Q: Which surface of the target does this binder cover? The target is a GNAT family N-acetyltransferase from Rhodobacterales, and the design is a 67-residue minibinder.

Target sequence: MGAIETILSWPDSRPDTPELRPFGTGDPGRGDLGWVVQRHGDLYGAREGYDIRFEALVARILSDFVARDAGPRDRGWILQTGDMRLGCIFVVAEDDTTARLRLLLLEPFARGRGLGEKLLSTALAHARAAGFERMVLWTHAGLPEACGLYRKAGFRLLSSTPGEAFGQMMEDQEWELSLA

Starting binder: MNLEDLSREEKKDLLIDFMNEFADAFEELMEERGIDPRSEEGKELISLKFEVVKIFDEIWEELEAAQ

The two are predicted to dock like this:
């Protein structure tokens, strides 16, 4: 009786389920801005060799997002499990018909679990519900898994241009998805 | 496995799997060898990564055009 019941009642046998919440809400909603900036700086610094100017750009984007009291069509999300942040994604109105996807990040240890797809599908569902006709994104082509994610979601590559920024070589890419 | 027997969607899924495996392998190589991405060697490897991504993009476009 005892051993089987003890095993069956073991409280930590359930997996944690990652959840999405609005950027800047919940616990630990304070610190979201800093976390997004720091993780972009660290990950892209370590993986791509970007210098502090990239981190500064991310900080400016987020500061503007917060300060403009993002309109009813703008949204940001944090993906987390328990108190641990795993990723983020943002959608901002570029004009009346176009949404722009910003700052998609997923922690390396959270990859391979469909969570990038979860982040992107959430942003797309919002953009459709908000009445946008298309979504665009701009990226530096240093993350093959991100390109695969965009392709699987139906994005098309519009342009790819060699460049240099943040002390590093890059491939500036523009991607587009029709939401109609 | 005979690639000609795979559907277009199966080929696209396989390509995505290769892109993910390539990303993981490249990141691991840089870390294991202690290669600074800002060094001359690191910049050469990152440039090679861009060339591989372009090959994936070309294959993807061919699969789309076969429609």
């Amino acid at each position: 009786m005892g051993a089987i019941e003890t095993i069956l009642s073991w409280p930590d046998s359930r997996p944690d389920t990652p959840e999405l919440r609005p950027f800047g809400t919940g616990d630990p909603g304070r610190g979201d801005l800093g976390w997004v900036v720091q993780r972009h700086g660290d990950l892209y610094g370590a993986r791509e060799g970007y210098d502090i100017r990239f981190e500064a750009l991310v900080a400016r984007i987020l500061s503007d997002f917060v300060a403009r009291d993002a309109g009813p069509r703008d949204r940001g999300w944090i993906l987390q499990t328990g108190d641990m942040r795993l990723g983020c994604i943002f959608v901002v109105a570029e004009d009346d018909t176009t949404a722009r996807l910003r700052l998609l990040l997923l922690e390396p240890f959270a990859r391979g679990r469909g969570l990038g797809e979860k982040l992107l599908s959430t942003a797309l569902a919002h953009a459709r519900a908000a009445g946008f006709e298309r979504m665009v994104l701009w990226t530096h082509a240093g993350l093959p898994e991100a390109c695969g994610l965009y392709r699987k979601a139906g994005f098309r590559l519009l342009s790819s241009t060699p460049g240099e920024a943040f002390g590093q070589m890059m491939e500036d890419q523009e991607w587009e998805l029709s939401l109609a | 496995m005979n690639l000609e027997d795979l559907s277009r969607e199966e080929k696209k899924d396989l390509l995505i799997d290769f892109m993910n495996e390539f990303a993981d392998a490249f990141e691991e190589l840089m870390e294991e060898r202690g290669i600074d991405p800002r060094s001359e060697e690191g910049k050469e490897l990152i440039s090679l990564k861009f060339e591989v991504v372009k090959i994936f993009d070309e294959i993807w476009e061919e699969l789309e055009a076969a429609q």

A: Two binder helices lie across the target's A141 to K152 stretch, with the binder's F22, A23, K49 and V53 gathered around target P144. On one side, the binder forms salt bridges with target R47, E48 and R111. On the other, it meets target R151 and the strand from Q168 to E171. All structures and binding effects here come from computed models of the interface, not from measurements.

Q: What happens when the starting binder takes F22V and K54Y?

A: The result is a large predicted loss. The binder's F22 rests against target P144, and its K54 pairs with target E171. Valine has less reach than phenylalanine, and tyrosine has no positive charge, so either edit could be costly. The variant cannot be placed reliably on the target, leaving its new contacts unknown.

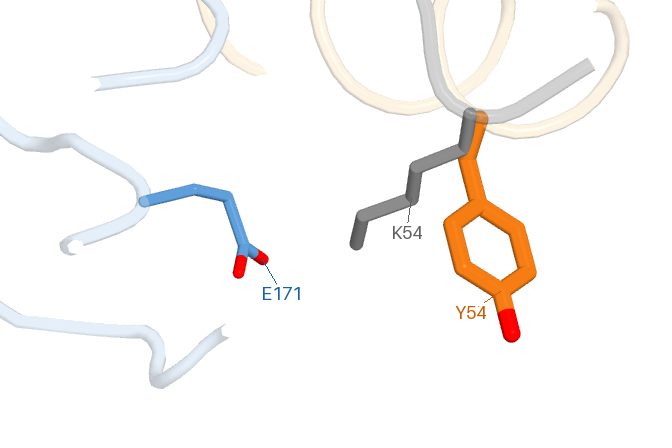
Binder edit K54Y is shown near target E171, with the old side chain gray, the new one orange and target residues blue. These views use one predicted model apiece and draw its polar contacts as dashes; the text follows the consensus of the predictions, so the two can differ.

Q: How about A23P with E61A?

A: Predicted affinity is lower than for the start. Originally, the binder's A23 touches target P144 and E145, while its E61 forms a salt bridge with target R151. Proline may distort the first helix, and alanine cannot keep that charge pair, but there is no dependable model of the variant's interface to confirm either idea.

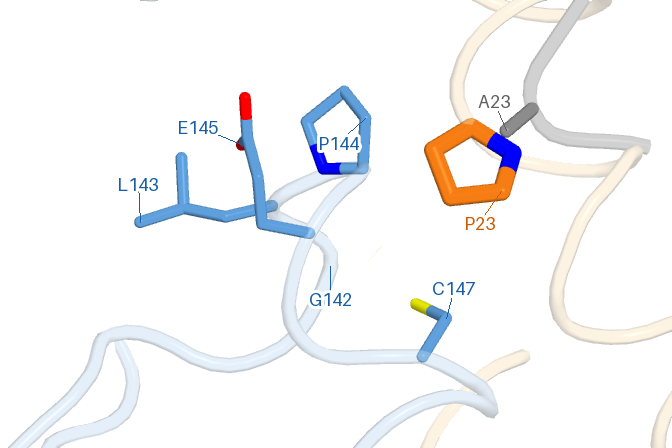
A23P is shown beside target G142, L143, P144, E145 and C147.

Q: What do E27L, K49H and E61Q do together?

A: Computed binding goes down sharply. Each edit replaces a salt-bridging residue: binder E27 pairs with target R47 and R111, binder K49 with target E48, and binder E61 with target R151. The variant's position is uncertain. Giving up so much charge pairing is a plausible cause, though the share of each edit is unknown.

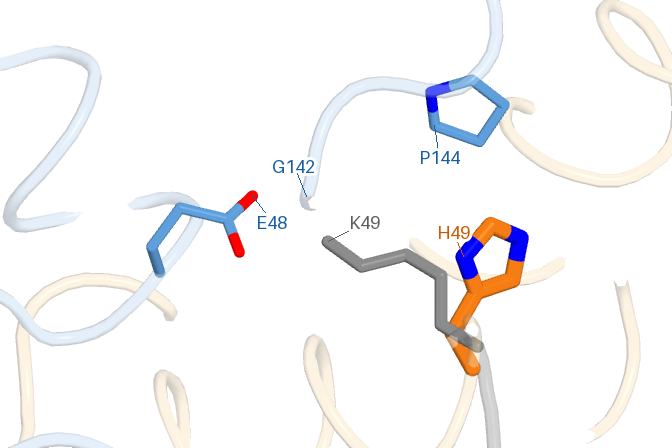
K49H is overlaid on the earlier design's pose, near target E48, G142 and P144.

Q: And V53R with W60E?

A: These are predicted to impair binding greatly, so the start remains the running best. The binder's V53 sits against target P144, and its W60 lies along target R151. No trustworthy arrangement emerges for the variant. Arginine may be too long for the space beside the proline, and glutamate, despite its complementary charge, lacks tryptophan's broad packing face.

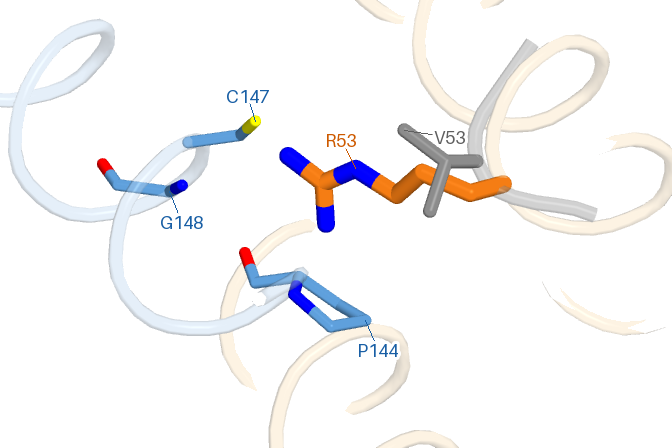
V53R is superimposed on the earlier design's pose, with target P144, C147 and G148.

Q: What comes of E44K, F50H and V53T?

A: They give a predicted gain, and this variant becomes the running best. Binder F50 packs against target A141, G142, M169 and M170; histidine keeps the first two and hydrogen-bonds to target E48. Binder T53 retains valine's contact with target P144 and also reaches G142 and C147. Modestly sized polar groups may suit this partly polar patch. Binder position 44 makes no lasting contact either way, but none of the edits can be credited individually.

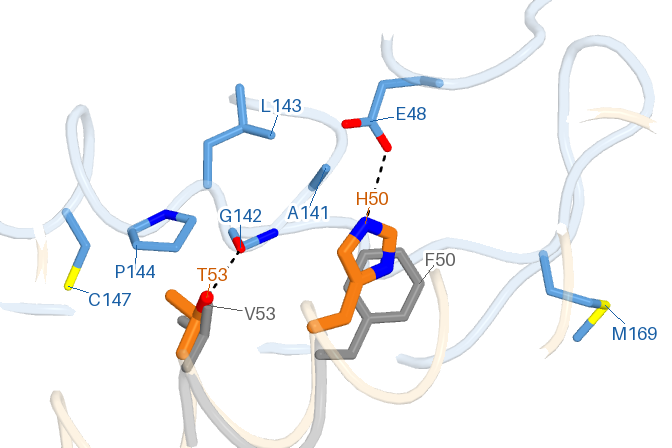
F50H and V53T appear among target E48, A141 to P144, C147 and M169.

Q: On that design, what is the effect of R38Y and T53L?

A: The predicted effect is strongly negative. Binder R38, in the loop between the helices, hydrogen-bonds to the backbone of target G49 and Y50, while binder T53 fits against target G142, P144 and C147. Tyrosine may not reproduce those bonds, and leucine may crowd the site, although where this variant sits is unresolved.

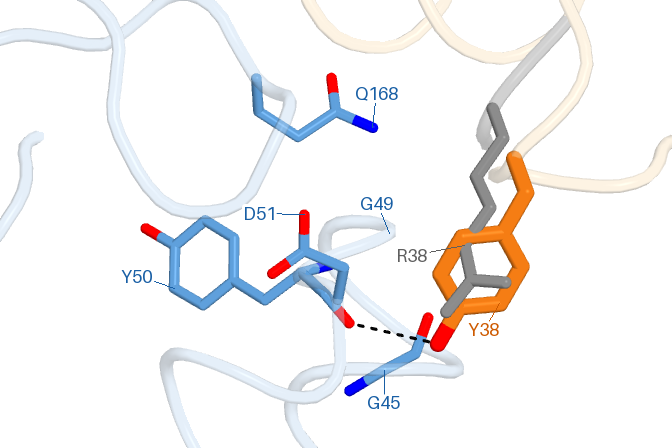
R38Y is drawn with target G45, G49, Y50, D51 and Q168.

Q: How does a variant with E51R and E61Q fare?

A: Computed binding goes down. Binder position 51 has no stable target contact before or after. Binder E61, however, exchanges its salt bridge with target R151 for a glancing touch from glutamine. That makes the lost charge pair the likelier explanation, though the charge reversal at 51 could also matter.

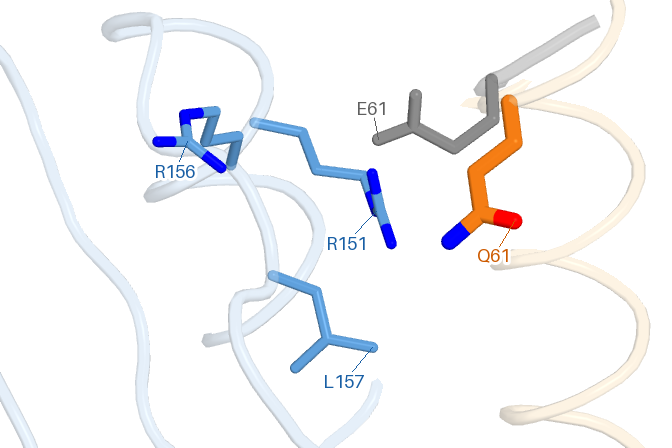
E61Q is shown near target R151, R156 and L157.

Q: What about A23M and P37L?

A: This pair brings a predicted loss. Binder L37 keeps proline's contact with target G49 and its backbone hydrogen bond to target Q168. Binder M23 touches target P144 but no longer E145, and the binder's M19 and F22 both leave that proline. New contacts form with target R151 and Q173, which suggests that the bulkier side chains shift the binder into a less favorable position.

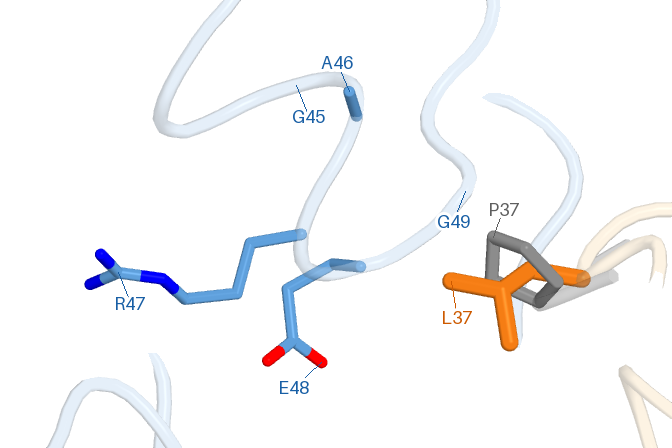
P37L is pictured beside target residues G45 through G49.

Q: Suppose the edits are M19E and A23V?

A: Predicted affinity is lower than for the running best. Binder M19 covers target P144, C147 and G148; glutamate keeps only the proline contact, while adding a salt bridge to target R151. Binder V23 loses target E145, and binder F22 loses target P144. The new charge pair apparently does not make up for the lost packing.

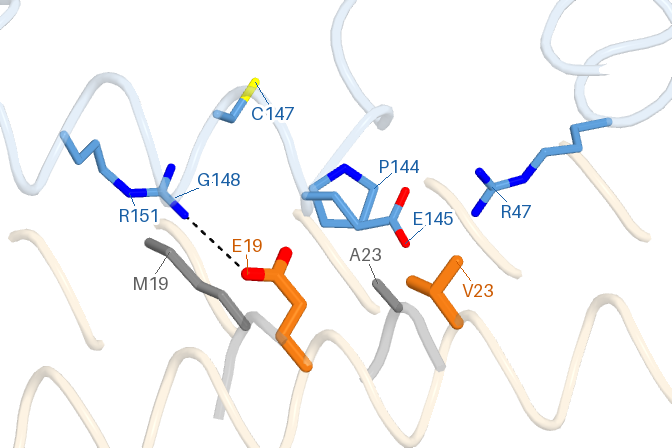
M19E and A23V are shown with target R47, P144, E145, C147, G148 and R151.

Q: What follows from R38K and I46F?

A: A large loss is predicted. Binder R38 bonds to the backbone of target G49 and Y50, and binder I46 leans on target E48. Lysine keeps the charge but not arginine's hydrogen-bonding geometry, and phenylalanine needs more room than isoleucine. Both explanations are tentative, since the variant has no well-defined placement.

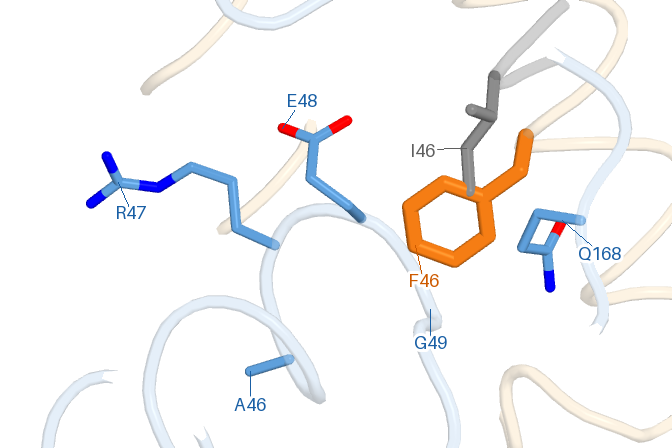
I46F appears near target A46 to G49 and Q168.

Q: And M19Q, R38L and K43E?

A: Computed binding falls steeply, with no reliable bound structure. In the running best, binder M19 lies over target P144, C147 and G148, binder R38 holds the target backbone, and binder K43 touches target Q168. Leucine's side chain cannot donate hydrogen bonds, and glutamine makes a greasy contact polar, so several causes are possible.

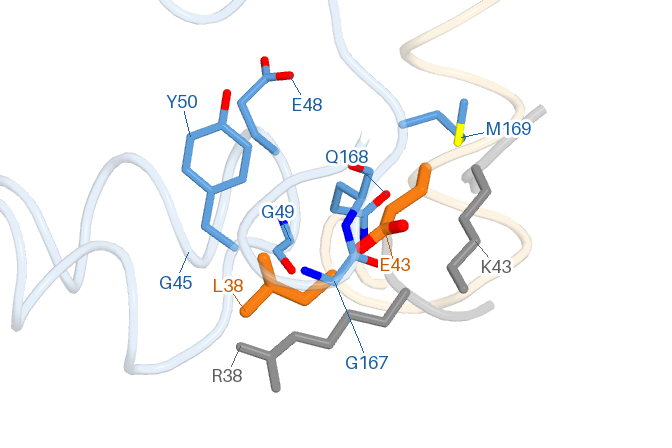
R38L and K43E are laid onto the earlier design's pose, near target E48, G49, Y50 and Q168.

Q: How do N20Q, H50N and E51D compare with the running best?

A: Their predicted effect is negative. Binder Q20 makes fuller contact with target E145, and binder position 51 still has no steady partner. But binder N50 only grazes the target, without histidine's hydrogen bond to target E48 or its packing on A141 and G142. Binder R38 also loses its bond to target G49. Asparagine may be too small to replace the ring.

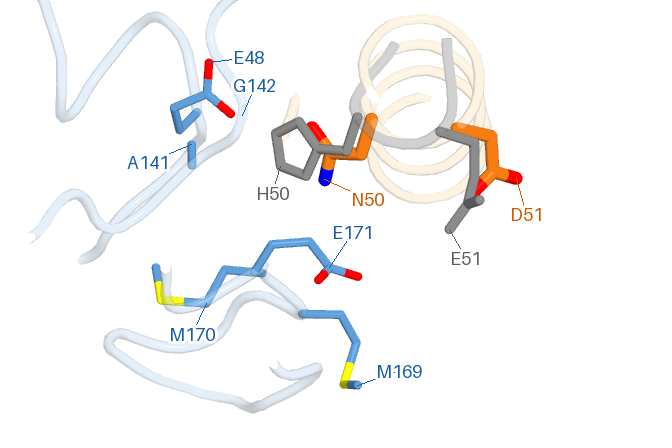
H50N and E51D are drawn with target E48, A141, G142 and M169 to E171.

Q: What happens with K49Y and T53S?

A: Predicted affinity is far lower. Binder K49 forms a salt bridge with target E48 and touches P144, while binder T53 nestles against target G142, P144 and C147. Tyrosine cannot supply the positive charge, and serine lacks threonine's methyl group for packing. Either could contribute, but the variant's placement is too doubtful to show its new contacts.

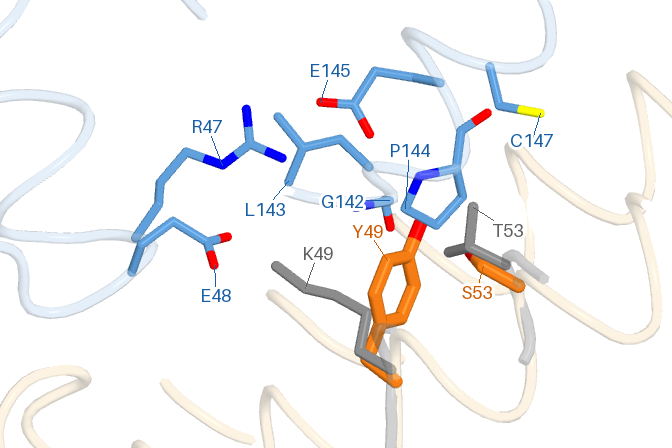
K49Y and T53S are superimposed on the earlier design's pose, with target R47, E48, G142 to E145 and C147.

Q: What do A23G and K49R do?

A: They are predicted to improve binding, and both are carried forward. Binder R49 keeps lysine's salt bridge to target E48 and its contact with P144, and adds target L143. Binder G23 only brushes target P144 and E145. Meanwhile, binder P37 gains contact with target E48, and binder H50 loses its hydrogen bond there. Arginine's reach may help, as may the room left by glycine; the two effects cannot be separated.

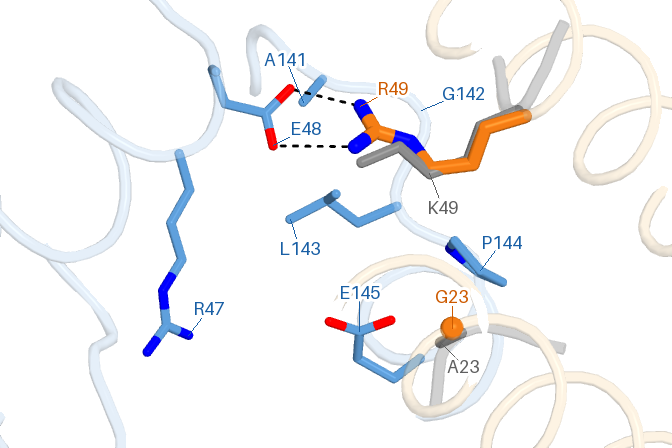
K49R and A23G are pictured with target R47, E48 and A141 to E145.

Q: What is the outcome for D57L and L63I?

A: Predicted affinity is higher, making this the running best. Binder D57 gives up a salt bridge with target R151, and leucine instead packs against target C147, R151 and W175. Binder H50 also picks up target E171, while binder position 63 has no persistent contact in either form. The likely reading is that cysteine, tryptophan and the arginine's carbon stem offer a hydrophobic patch better suited to leucine.

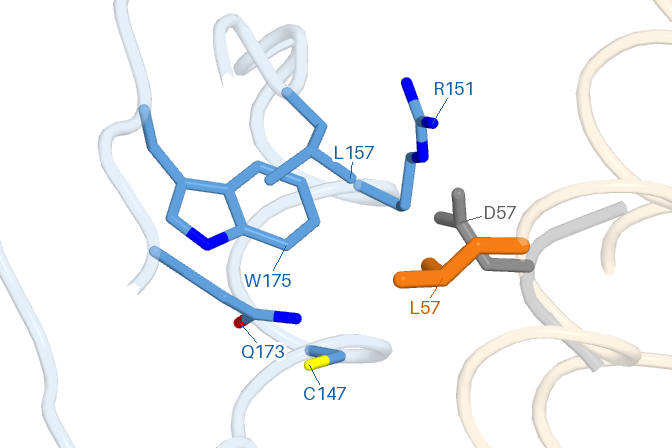
D57L is shown among target C147, R151, L157, Q173 and W175.

Q: How about K43E, R49K and L57P?

A: The predicted loss is large. Binder R49 pairs with target E48 and, in this design, bonds to the backbone of target A141, whereas binder K43 only skims target Q168. Proline at 57 removes the leucine side chain and probably disrupts the second helix. It is the main suspect, as earlier designs accommodate lysine at 49, but the variant's interface is too uncertain to tell.

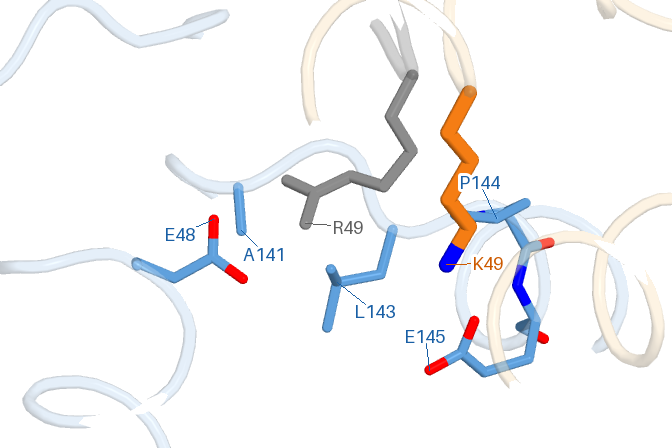
R49K is overlaid on the earlier design's pose, with target E48, A141 and L143 to E145.

Q: And I16V with E27D?

A: Computed binding is essentially unchanged, and the running best stays. Binder V16 scarcely reaches target G148, which isoleucine packs against. Binder D27 keeps the salt bridge to target R47 and loses the one to R111, but it also avoids glutamate's close approach to the like charge of target E145. Those changes may offset each other.

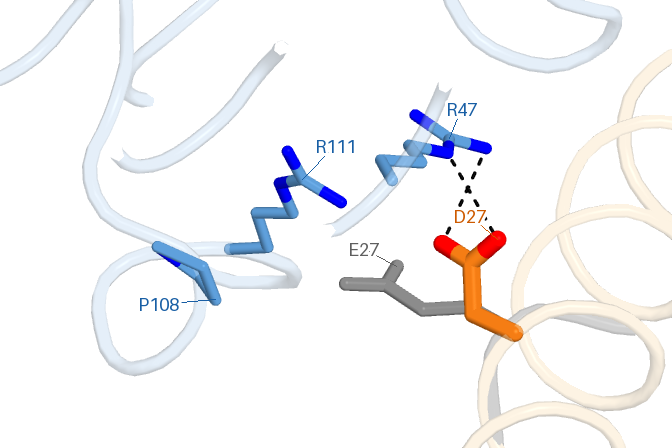
E27D appears near target R47, P108 and R111.

Q: Which design comes out best overall?

A: It is the one carrying A23G, E44K, K49R, F50H, V53T, D57L and L63I, with a confidently modelled interface and a large predicted gain over the start.

Its sequence is: MNLEDLSREEKKDLLIDFMNEFGDAFEELMEERGIDPRSEEGKKLISLRHEVTKIFLEIWEEIEAAQ

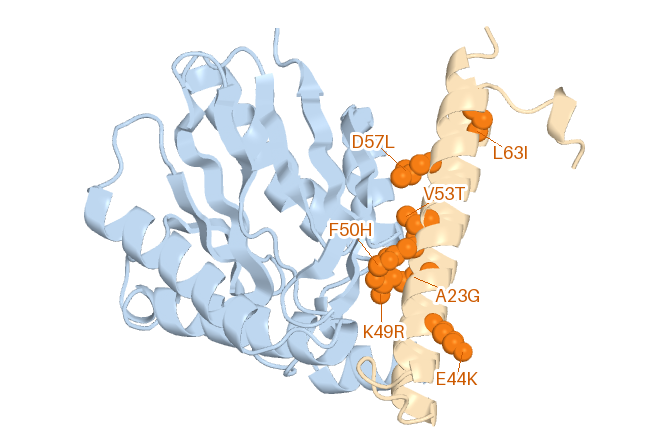
The whole final complex has the target in pale blue, the binder in pale orange and the side chains that differ from the start as orange spheres.

Q: What does this target want from a binder?

A: The predictions favor a close fit around target P144, with hydrophobic M19 and F22, a tiny residue at 23 and threonine at 53 on the binder. They also favor binder R49 facing target E48, binder H50 beside target A141, and binder L57 against target C147, R151 and W175. Around these, the best design keeps binder R38 by target G49, an acid at 27 for target R47, binder K54 for target E171, and binder W60 and E61 for target R151.

They disfavor proline within the helices, bulk at binder positions 23, 46 and 53, polar replacements for M19, rings at 49, and replacing R38. Because the edits come in groups, each of these preferences is an inference.